Target, a GHMP kinase C-terminal domain-containing protein from Cytophagales: MKTFVESEYEIHLDDSSSDFLHFVIKGPRTNFNISMKYWPQLRKLSSKYSSKGVLIHDMISHVEELTVSDYYSLASYVADAFKGIKQVYYREELPRLIKFAETVGLNKGLGSGGVFYTLDRAKAFLSAK

Starting minibinder: HRPSRRERRIRRRLRRRLRAVERVFERLIRRDDEREARGERSALDEADVNRFLDLIAEFMDAIDDDPEKAEKALKKLEKTVKKLEKAMRKAEQ

Co-folded model of the target and the binder:
Amino acid sequence: MKTFVESEYEIHLDDSSSDFLHFVIKGPRTNFNISMKYWPQLRKLSSKYSSKGVLIHDMISHVEELTVSDYYSLASYVADAFKGIKQVYYREELPRLIKFAETVGLNKGLGSGGVFYTLDRAKAFLSAK
Amino acid sequence: HRPSRRERRIRRRLRRRLRAVERVFERLIRRDDEREARGERSALDEADVNRFLDLIAEFMDAIDDDPEKAEKALKKLEKTVKKLEKAMRKAEQ
């Protein structure tokens, strides 16, 4: 377990699985600027494991500041940055606009990811062939 | 080619207008969710909601390279959010 502490969030990485990297992101809140700090950091950290999928477990307490266009921009970034990387996003209470973000990502080439409402289904997807 | 000072001002004004329609849309969506949580029918037509989201994508795809196309999408966003507002008012009468 590796921990990366920043002023507005923490990233916890569990790289013990042979199938995927497990990222947990914790913090009191996010907005577009904060999200554009931790998403590129996640991509940088994941670059060492080109053959593994990535589980993004979002444990940030408050995401309500993200706008519709913020979701579009973040999804566009993630689709480009994680192109060719099997990526799954999980959060216990999914924001309503997350399906819009998923659609934007798929339309821009994020072809192997998904949004799931249970952690077990997300892990099963990443472990499947 | 880098954008001129005038082009940057136009984009900032368009993004400000975008934020205004987004705020209205987000408020309408929250009210519709509250209606459904208390057992009422959705006031918002799903096709109009999806059209709003598609137009956001059109705006965002165009804003950096074709601000005229982005403004056309924004005018349609303004019309679409007004249609959604009208639907909410009618449902709450």

All structures and binding effects here are computed rather than measured, so they may be mistaken.

## Trial 1

Q: What do E22->Y in the binder's first helix and L53->V in its second do to the starting design?

A: The variant is expected to be a much weaker binder, and the starting design remains the parent, the best so far. In the parent, E22 rests against target T67 and hydrogen-bonds to S69, including its backbone, while L53 sits against the target's hydrophobic V68, L97 and F100. The variant has no reliable pose, and either mutation could be responsible.

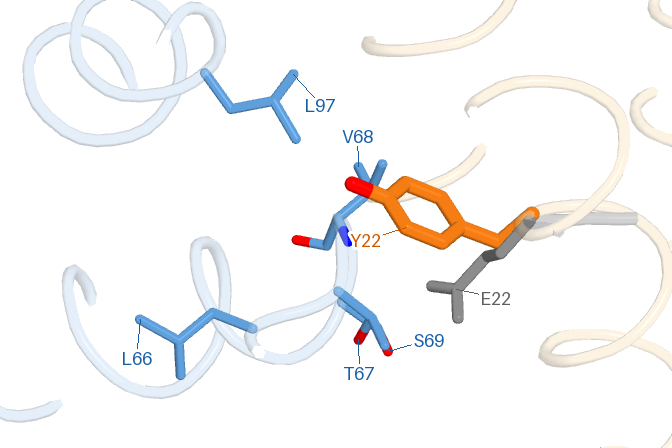
E22->Y on the parent's pose near target T67, V68 and S69, with the old side chain gray, the new one orange and target residues blue. The close-ups each come from a single predicted structure, whose polar contacts are dashed; only those that persist from model to model count as bonds in the text.

## Trial 2

Q: What if both positions become aspartate, E22->D and L53->D?

A: A much weaker binder is expected, with no dependable pose, and the parent stays. D22 keeps the charge but may be too short to reach target S69. D53 would bring a carboxylate against a hydrophobic patch, which is usually costly.

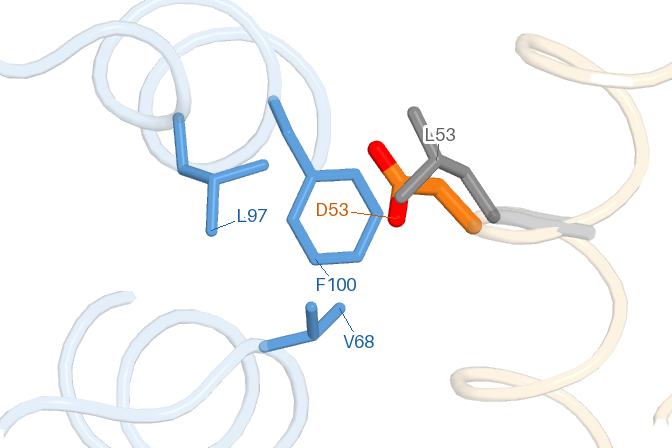
L53->D on the parent's pose, with target V68, L97 and F100.

## Trial 3

Q: How does E22->Y fare alongside L53->W?

A: This pair is also expected to make a much weaker binder and is dropped. The prediction settles on no clear pose. Tyrosine removes the carboxylate that bonds to target S69, and tryptophan may fit poorly in leucine's place, but the effects cannot be separated.

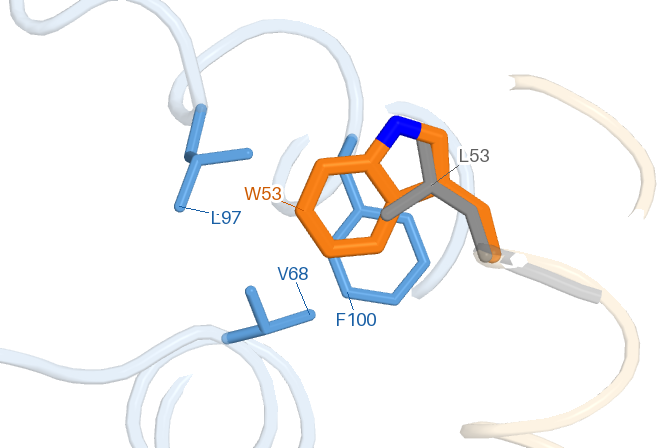
L53->W on the parent's pose, beside target V68, L97 and F100.

## Trial 4

Q: What does L53->M do alone?

A: It is expected to bind about as well as the parent, which is kept. M53 meets the same target residues, V68, L97 and F100, while binder F52 gains contact with V68 and binder A57 with F100. A flexible hydrophobic chain seems an adequate substitute for leucine, though the extra contacts bring no clear benefit.

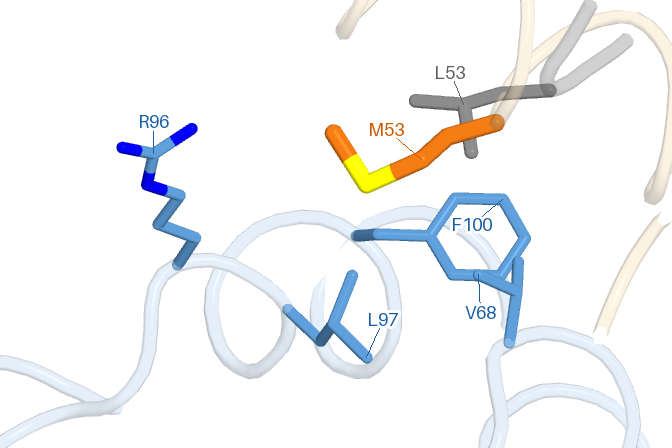
L53->M with target V68, R96, L97 and F100.

## Trial 5

Q: What follows from I56->K and M60->K, a turn apart on the second helix?

A: The result is expected to be a far weaker binder, so neither is kept. In the parent, I56 touches target V68, and M60 lies against S69 and Y72. The variant cannot be placed reliably, plausibly because two charges replace side chains that provide nonpolar contact.

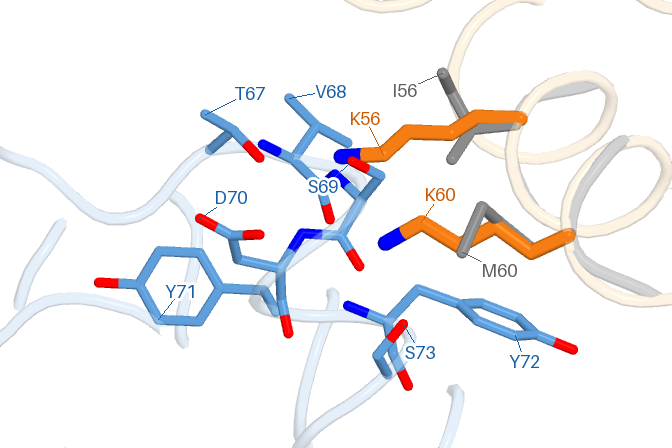
I56->K and M60->K on the parent's pose, near target V68, S69 and Y72.

## Trial 6

Q: How do R19->P, in the first helix, and M60->R compare with the parent?

A: Together they are expected to give a weaker binder and are set aside. R19 only grazes target T67, and P19 makes no lasting contact, though proline could disturb the helix. R60 stays against target Y72 and hydrogen-bonds to S73, but loses methionine's contact with S69. Either mutation could account for the drop.

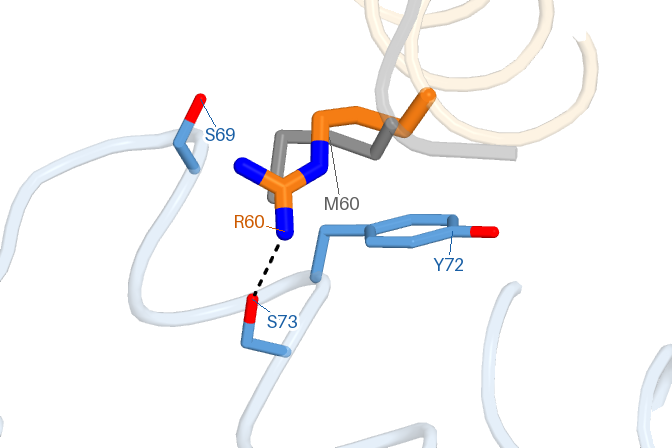
M60->R with target S69, Y72 and S73.

## Trial 7

Q: What happens with E22->F and L53->I?

A: The parent stays, as this is expected to be a much weaker binder, with no trustworthy pose. Phenylalanine cannot supply glutamate's hydrogen bonds to target S69. Isoleucine preserves hydrophobicity but changes shape, so it may contribute too.

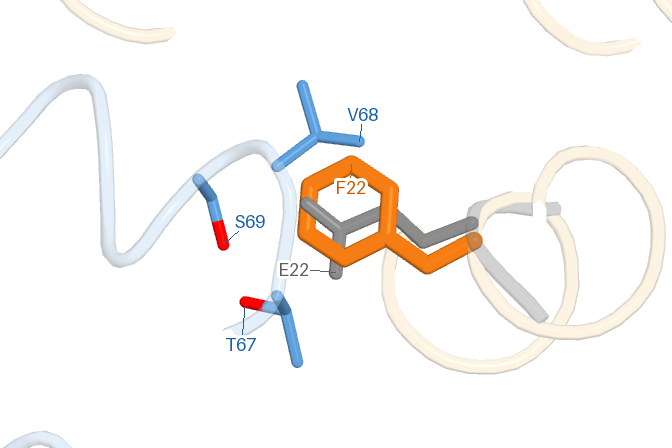
E22->F on the parent's pose, near target T67, V68 and S69.

## Trial 8

Q: What is the effect of I29->Q, in the first helix, with M60->N?

A: A weaker binder is expected, and both are discarded. Q29 leans on target R96, as I29 does. N60 still touches target Y72 and replaces methionine's packing on S69 with a hydrogen bond. Both positions become more polar, and the new bond may not repay the lost hydrophobic surface.

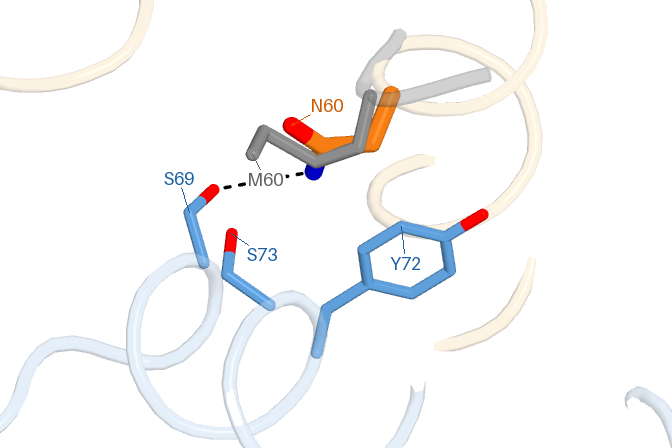
M60->N beside target S69, Y72 and S73.

## Trial 9

Q: What about I29->V with L53->D?

A: This variant is expected to be a much weaker binder and is not kept. No convincing pose emerges. Valine only trims the side chain that meets target R96, so the likelier cause is the charge facing V68, L97 and F100, a feature shared with trial 2.

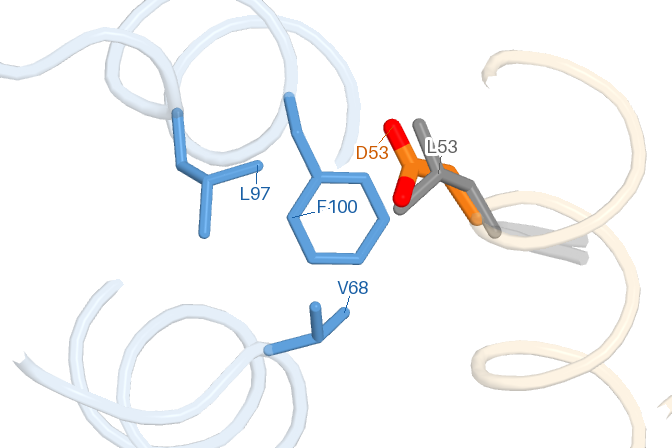
L53->D with target V68, L97 and F100.

## Trial 10

Q: What does D33->V, in the first helix, do by itself?

A: It is expected to make a weaker binder, leaving the parent in place. D33 forms a salt bridge with R96 in a target loop, whereas uncharged V33 merely brushes that arginine. Losing the charge pair probably explains the result.

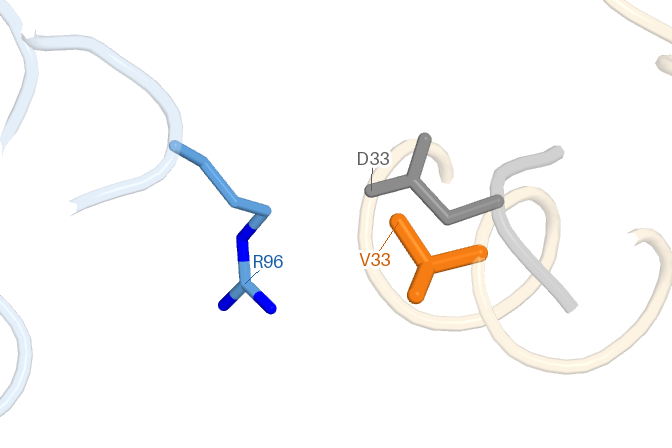
D33->V next to target R96.

## Trial 11

Q: And D33->T?

A: Again a weaker binder is expected, and the parent stands. T33 keeps no steady contact with the target. Its hydroxyl does not replace the salt bridge to R96, which suggests that this position needs negative charge rather than polarity alone.

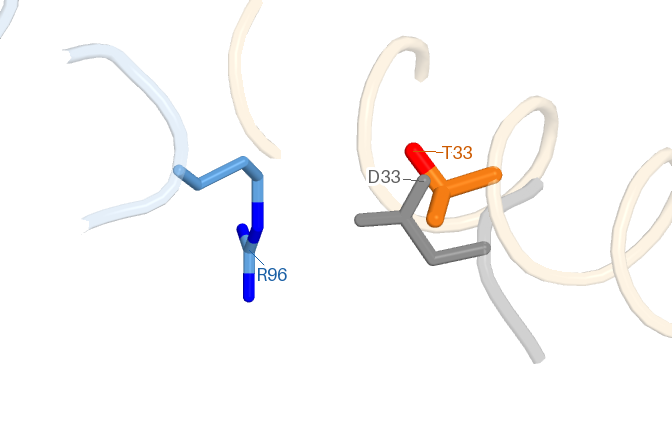
D33->T next to target R96.

## Trial 12

Q: How does the binder respond to M60->D alone?

A: It is expected to become a much weaker binder, so M60 stays. The long nonpolar chain against target S69 and Y72 gives way to a short charged one, and the pose becomes uncertain. Together with the lysine, arginine and asparagine variants, this points to a preference for hydrophobic packing here.

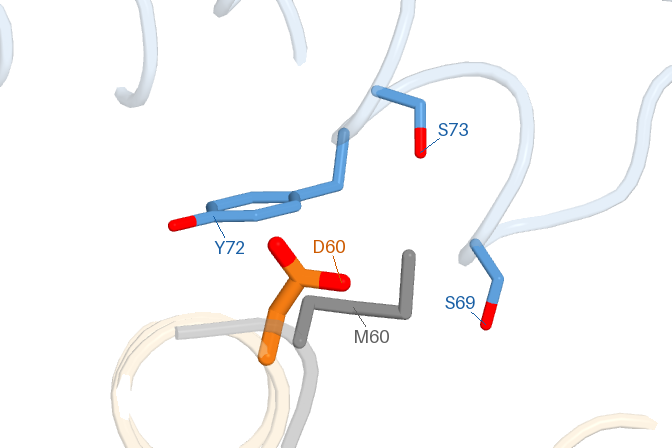
M60->D on the parent's pose, with target S69, Y72 and S73.

## Trial 13

Q: What comes of I56->A?

A: This is expected to be a stronger binder, and it becomes the parent. A56 hardly reaches target V68, which I56 packs against. Elsewhere, binder E22 gains contact with V68 and binder A57 with F100, while M60 loses S69. The helices may settle differently without isoleucine, but the contacts do not clearly explain the gain.

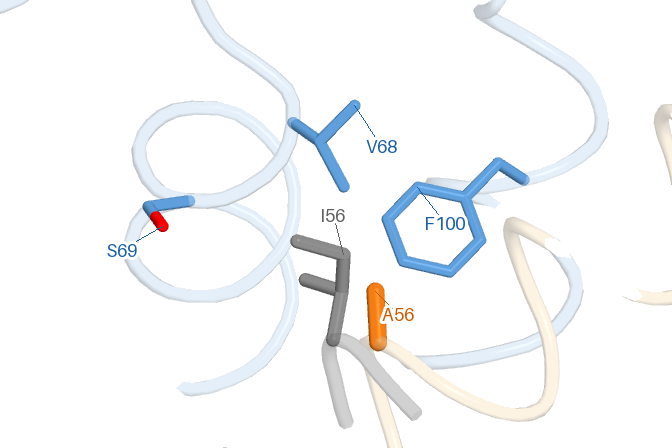
I56->A with target V68, S69 and F100.

## Trial 14

Q: What do E26->L, in the binder's first helix, and P67->L, in its third, do?

A: The pair is expected to yield a stronger binder, and both enter the parent. E26 touches target T67 and hydrogen-bonds to the backbone of V68, whereas L26 rests on E65 and T67. Binder M60 regains target S69, and binder D32 loses a salt bridge with R96.

Leucine at 26 may help by removing a negative charge near target E65. Binder position 67 makes no steady target contact before or after, but replacing proline could stabilize its helix, so the credit cannot be assigned.

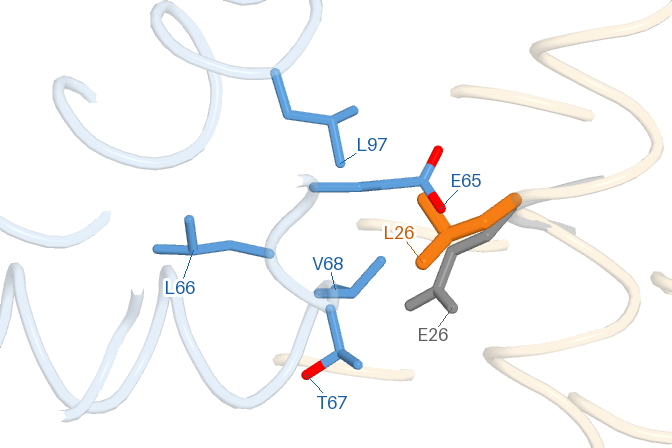
E26->L beside target E65, T67 and V68.

## Trial 15

Q: How does A56->M compare with the parent?

A: It is expected to be neither a stronger nor a weaker binder, and A56 stays. Where alanine scarcely meets target V68, methionine reaches both V68 and S69. Binder E22 trades its packing on V68 for a hydrogen bond to that residue's backbone. With such different side chains faring alike, size alone seems not to govern position 56.

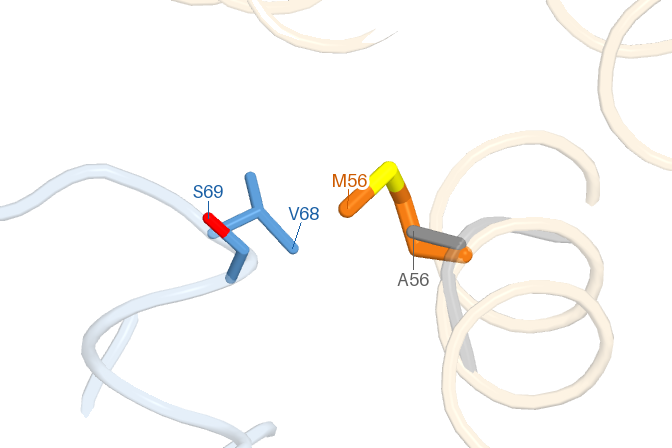
A56->M with target V68 and S69.

## Trial 16

Q: What results from L26->K with L53->V?

A: The variant is expected to be a weaker binder and is dropped. K26 touches target E65 but loses T67, and the shorter V53 keeps V68 and F100 but loses L97. Binder E22 shifts from V68 to T67, and binder D32 and E46 gain salt bridges with target R96. These apparently fail to offset the thinner packing, though neither mutation is isolated.

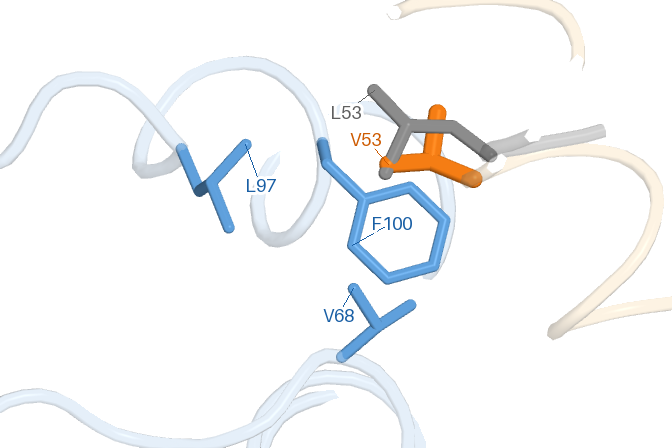
L53->V with target V68, L97 and F100.

## Trial 17

Q: What do F25->L, in the first helix, and D61->E, in the second, do together?

A: A much weaker binder is expected, so the parent is unchanged. F25 packs against target V68, but L25 only skims it, and neighboring L26 loses target T67. E61 preserves aspartate's packing and hydrogen bond with target Y72 and its salt bridge with K108. The missing phenylalanine ring is therefore the likelier cause, although E61 is not tested alone.

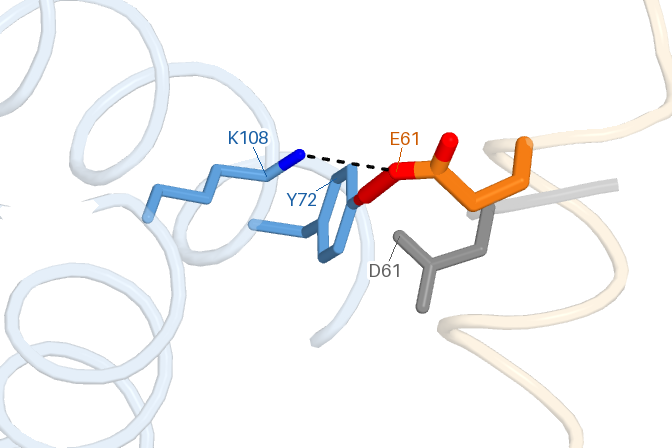
D61->E with target Y72 and K108.

## Trial 18

Q: What is the outcome of I29->L with A56->V?

A: The design is expected to be a stronger binder and becomes the parent. L29 keeps isoleucine's packing on target R96 and adds a hydrogen bond to it through the binder's backbone. V56 contacts target V68 and S69, which alanine largely misses, and binder E22 moves from V68 to T67. Either mutation may help, but M56 reaches the same residues without a gain, so those contacts alone are an incomplete explanation.

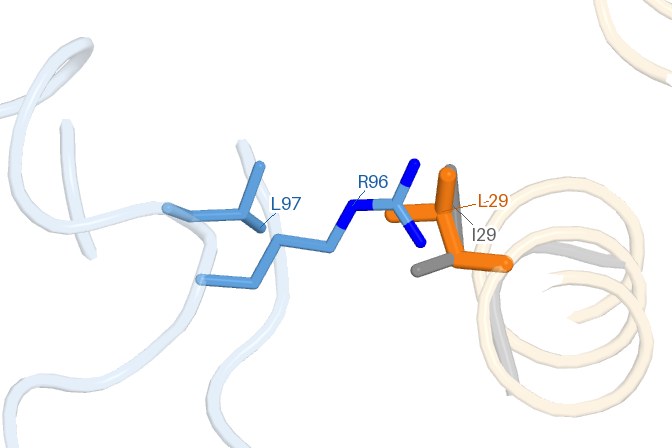
I29->L beside target R96 and L97.

## Trial 19

Q: How do L53->Y and A57->T, both in the second helix, fare?

A: Binding is expected to be about the same, and the parent is retained. Y53 covers target V68, L97 and F100 as leucine does, and T57 touches Y72 as alanine does. Binder F52 gains V68, while D33 loses its packing on R96. The hydrophobic patch appears able to accept an aromatic ring, at least alongside T57.

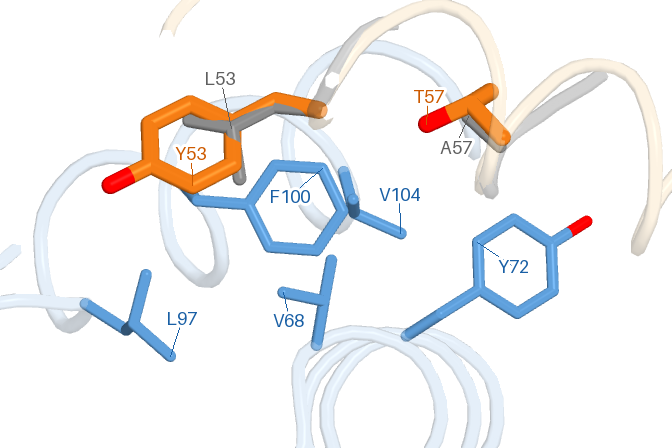
L53->Y and A57->T with target V68, Y72, L97 and F100.

## What the target wants

The best design comes from trial 18. It carries E26->L, I29->L, I56->V and P67->L, and is expected to be a much stronger binder than the start, with a confidently predicted interface.

Final sequence: HRPSRRERRIRRRLRRRLRAVERVFLRLLRRDDEREARGERSALDEADVNRFLDLVAEFMDAIDDDLEKAEKALKKLEKTVKKLEKAMRKAEQ

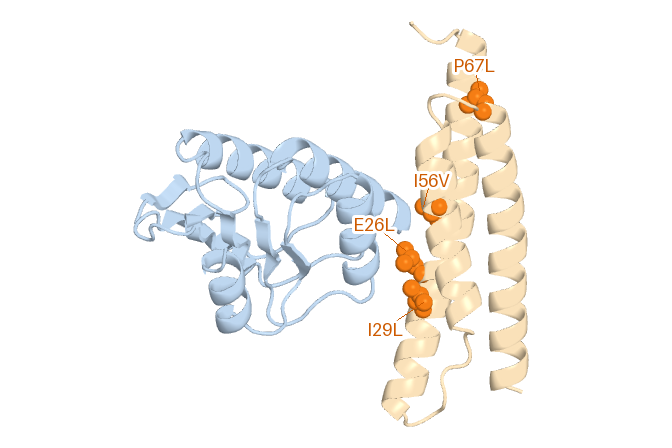
The final complex, with the target pale blue, the binder pale orange and side chains that differ from the start as orange spheres.

The predictions favor a hydrophobic center, with binder F25 against target V68, L53 across V68, L97 and F100, and M60 against S69 and Y72. Position 53 also accepts methionine, or tyrosine alongside T57. Position 56 suits alanine, methionine or valine, and a small residue at 57 fits against target Y72. Leucines at 26 and 29 meet the target's loops at E65 and T67 and at R96, though each arrives with a second mutation.

Around this center, the predictions favor matched polar partners. Binder E22 hydrogen-bonds to target S69, D33 pairs with R96, and D61 bonds to both Y72 and K108. Binder R30 also pairs with target E65 but is untested.

They disfavor charged or polar residues at 60 and loss of the negative charge at 33. On the less direct evidence of paired mutations, they also argue against replacing E22, shrinking F25, or putting aspartate or valine at 53.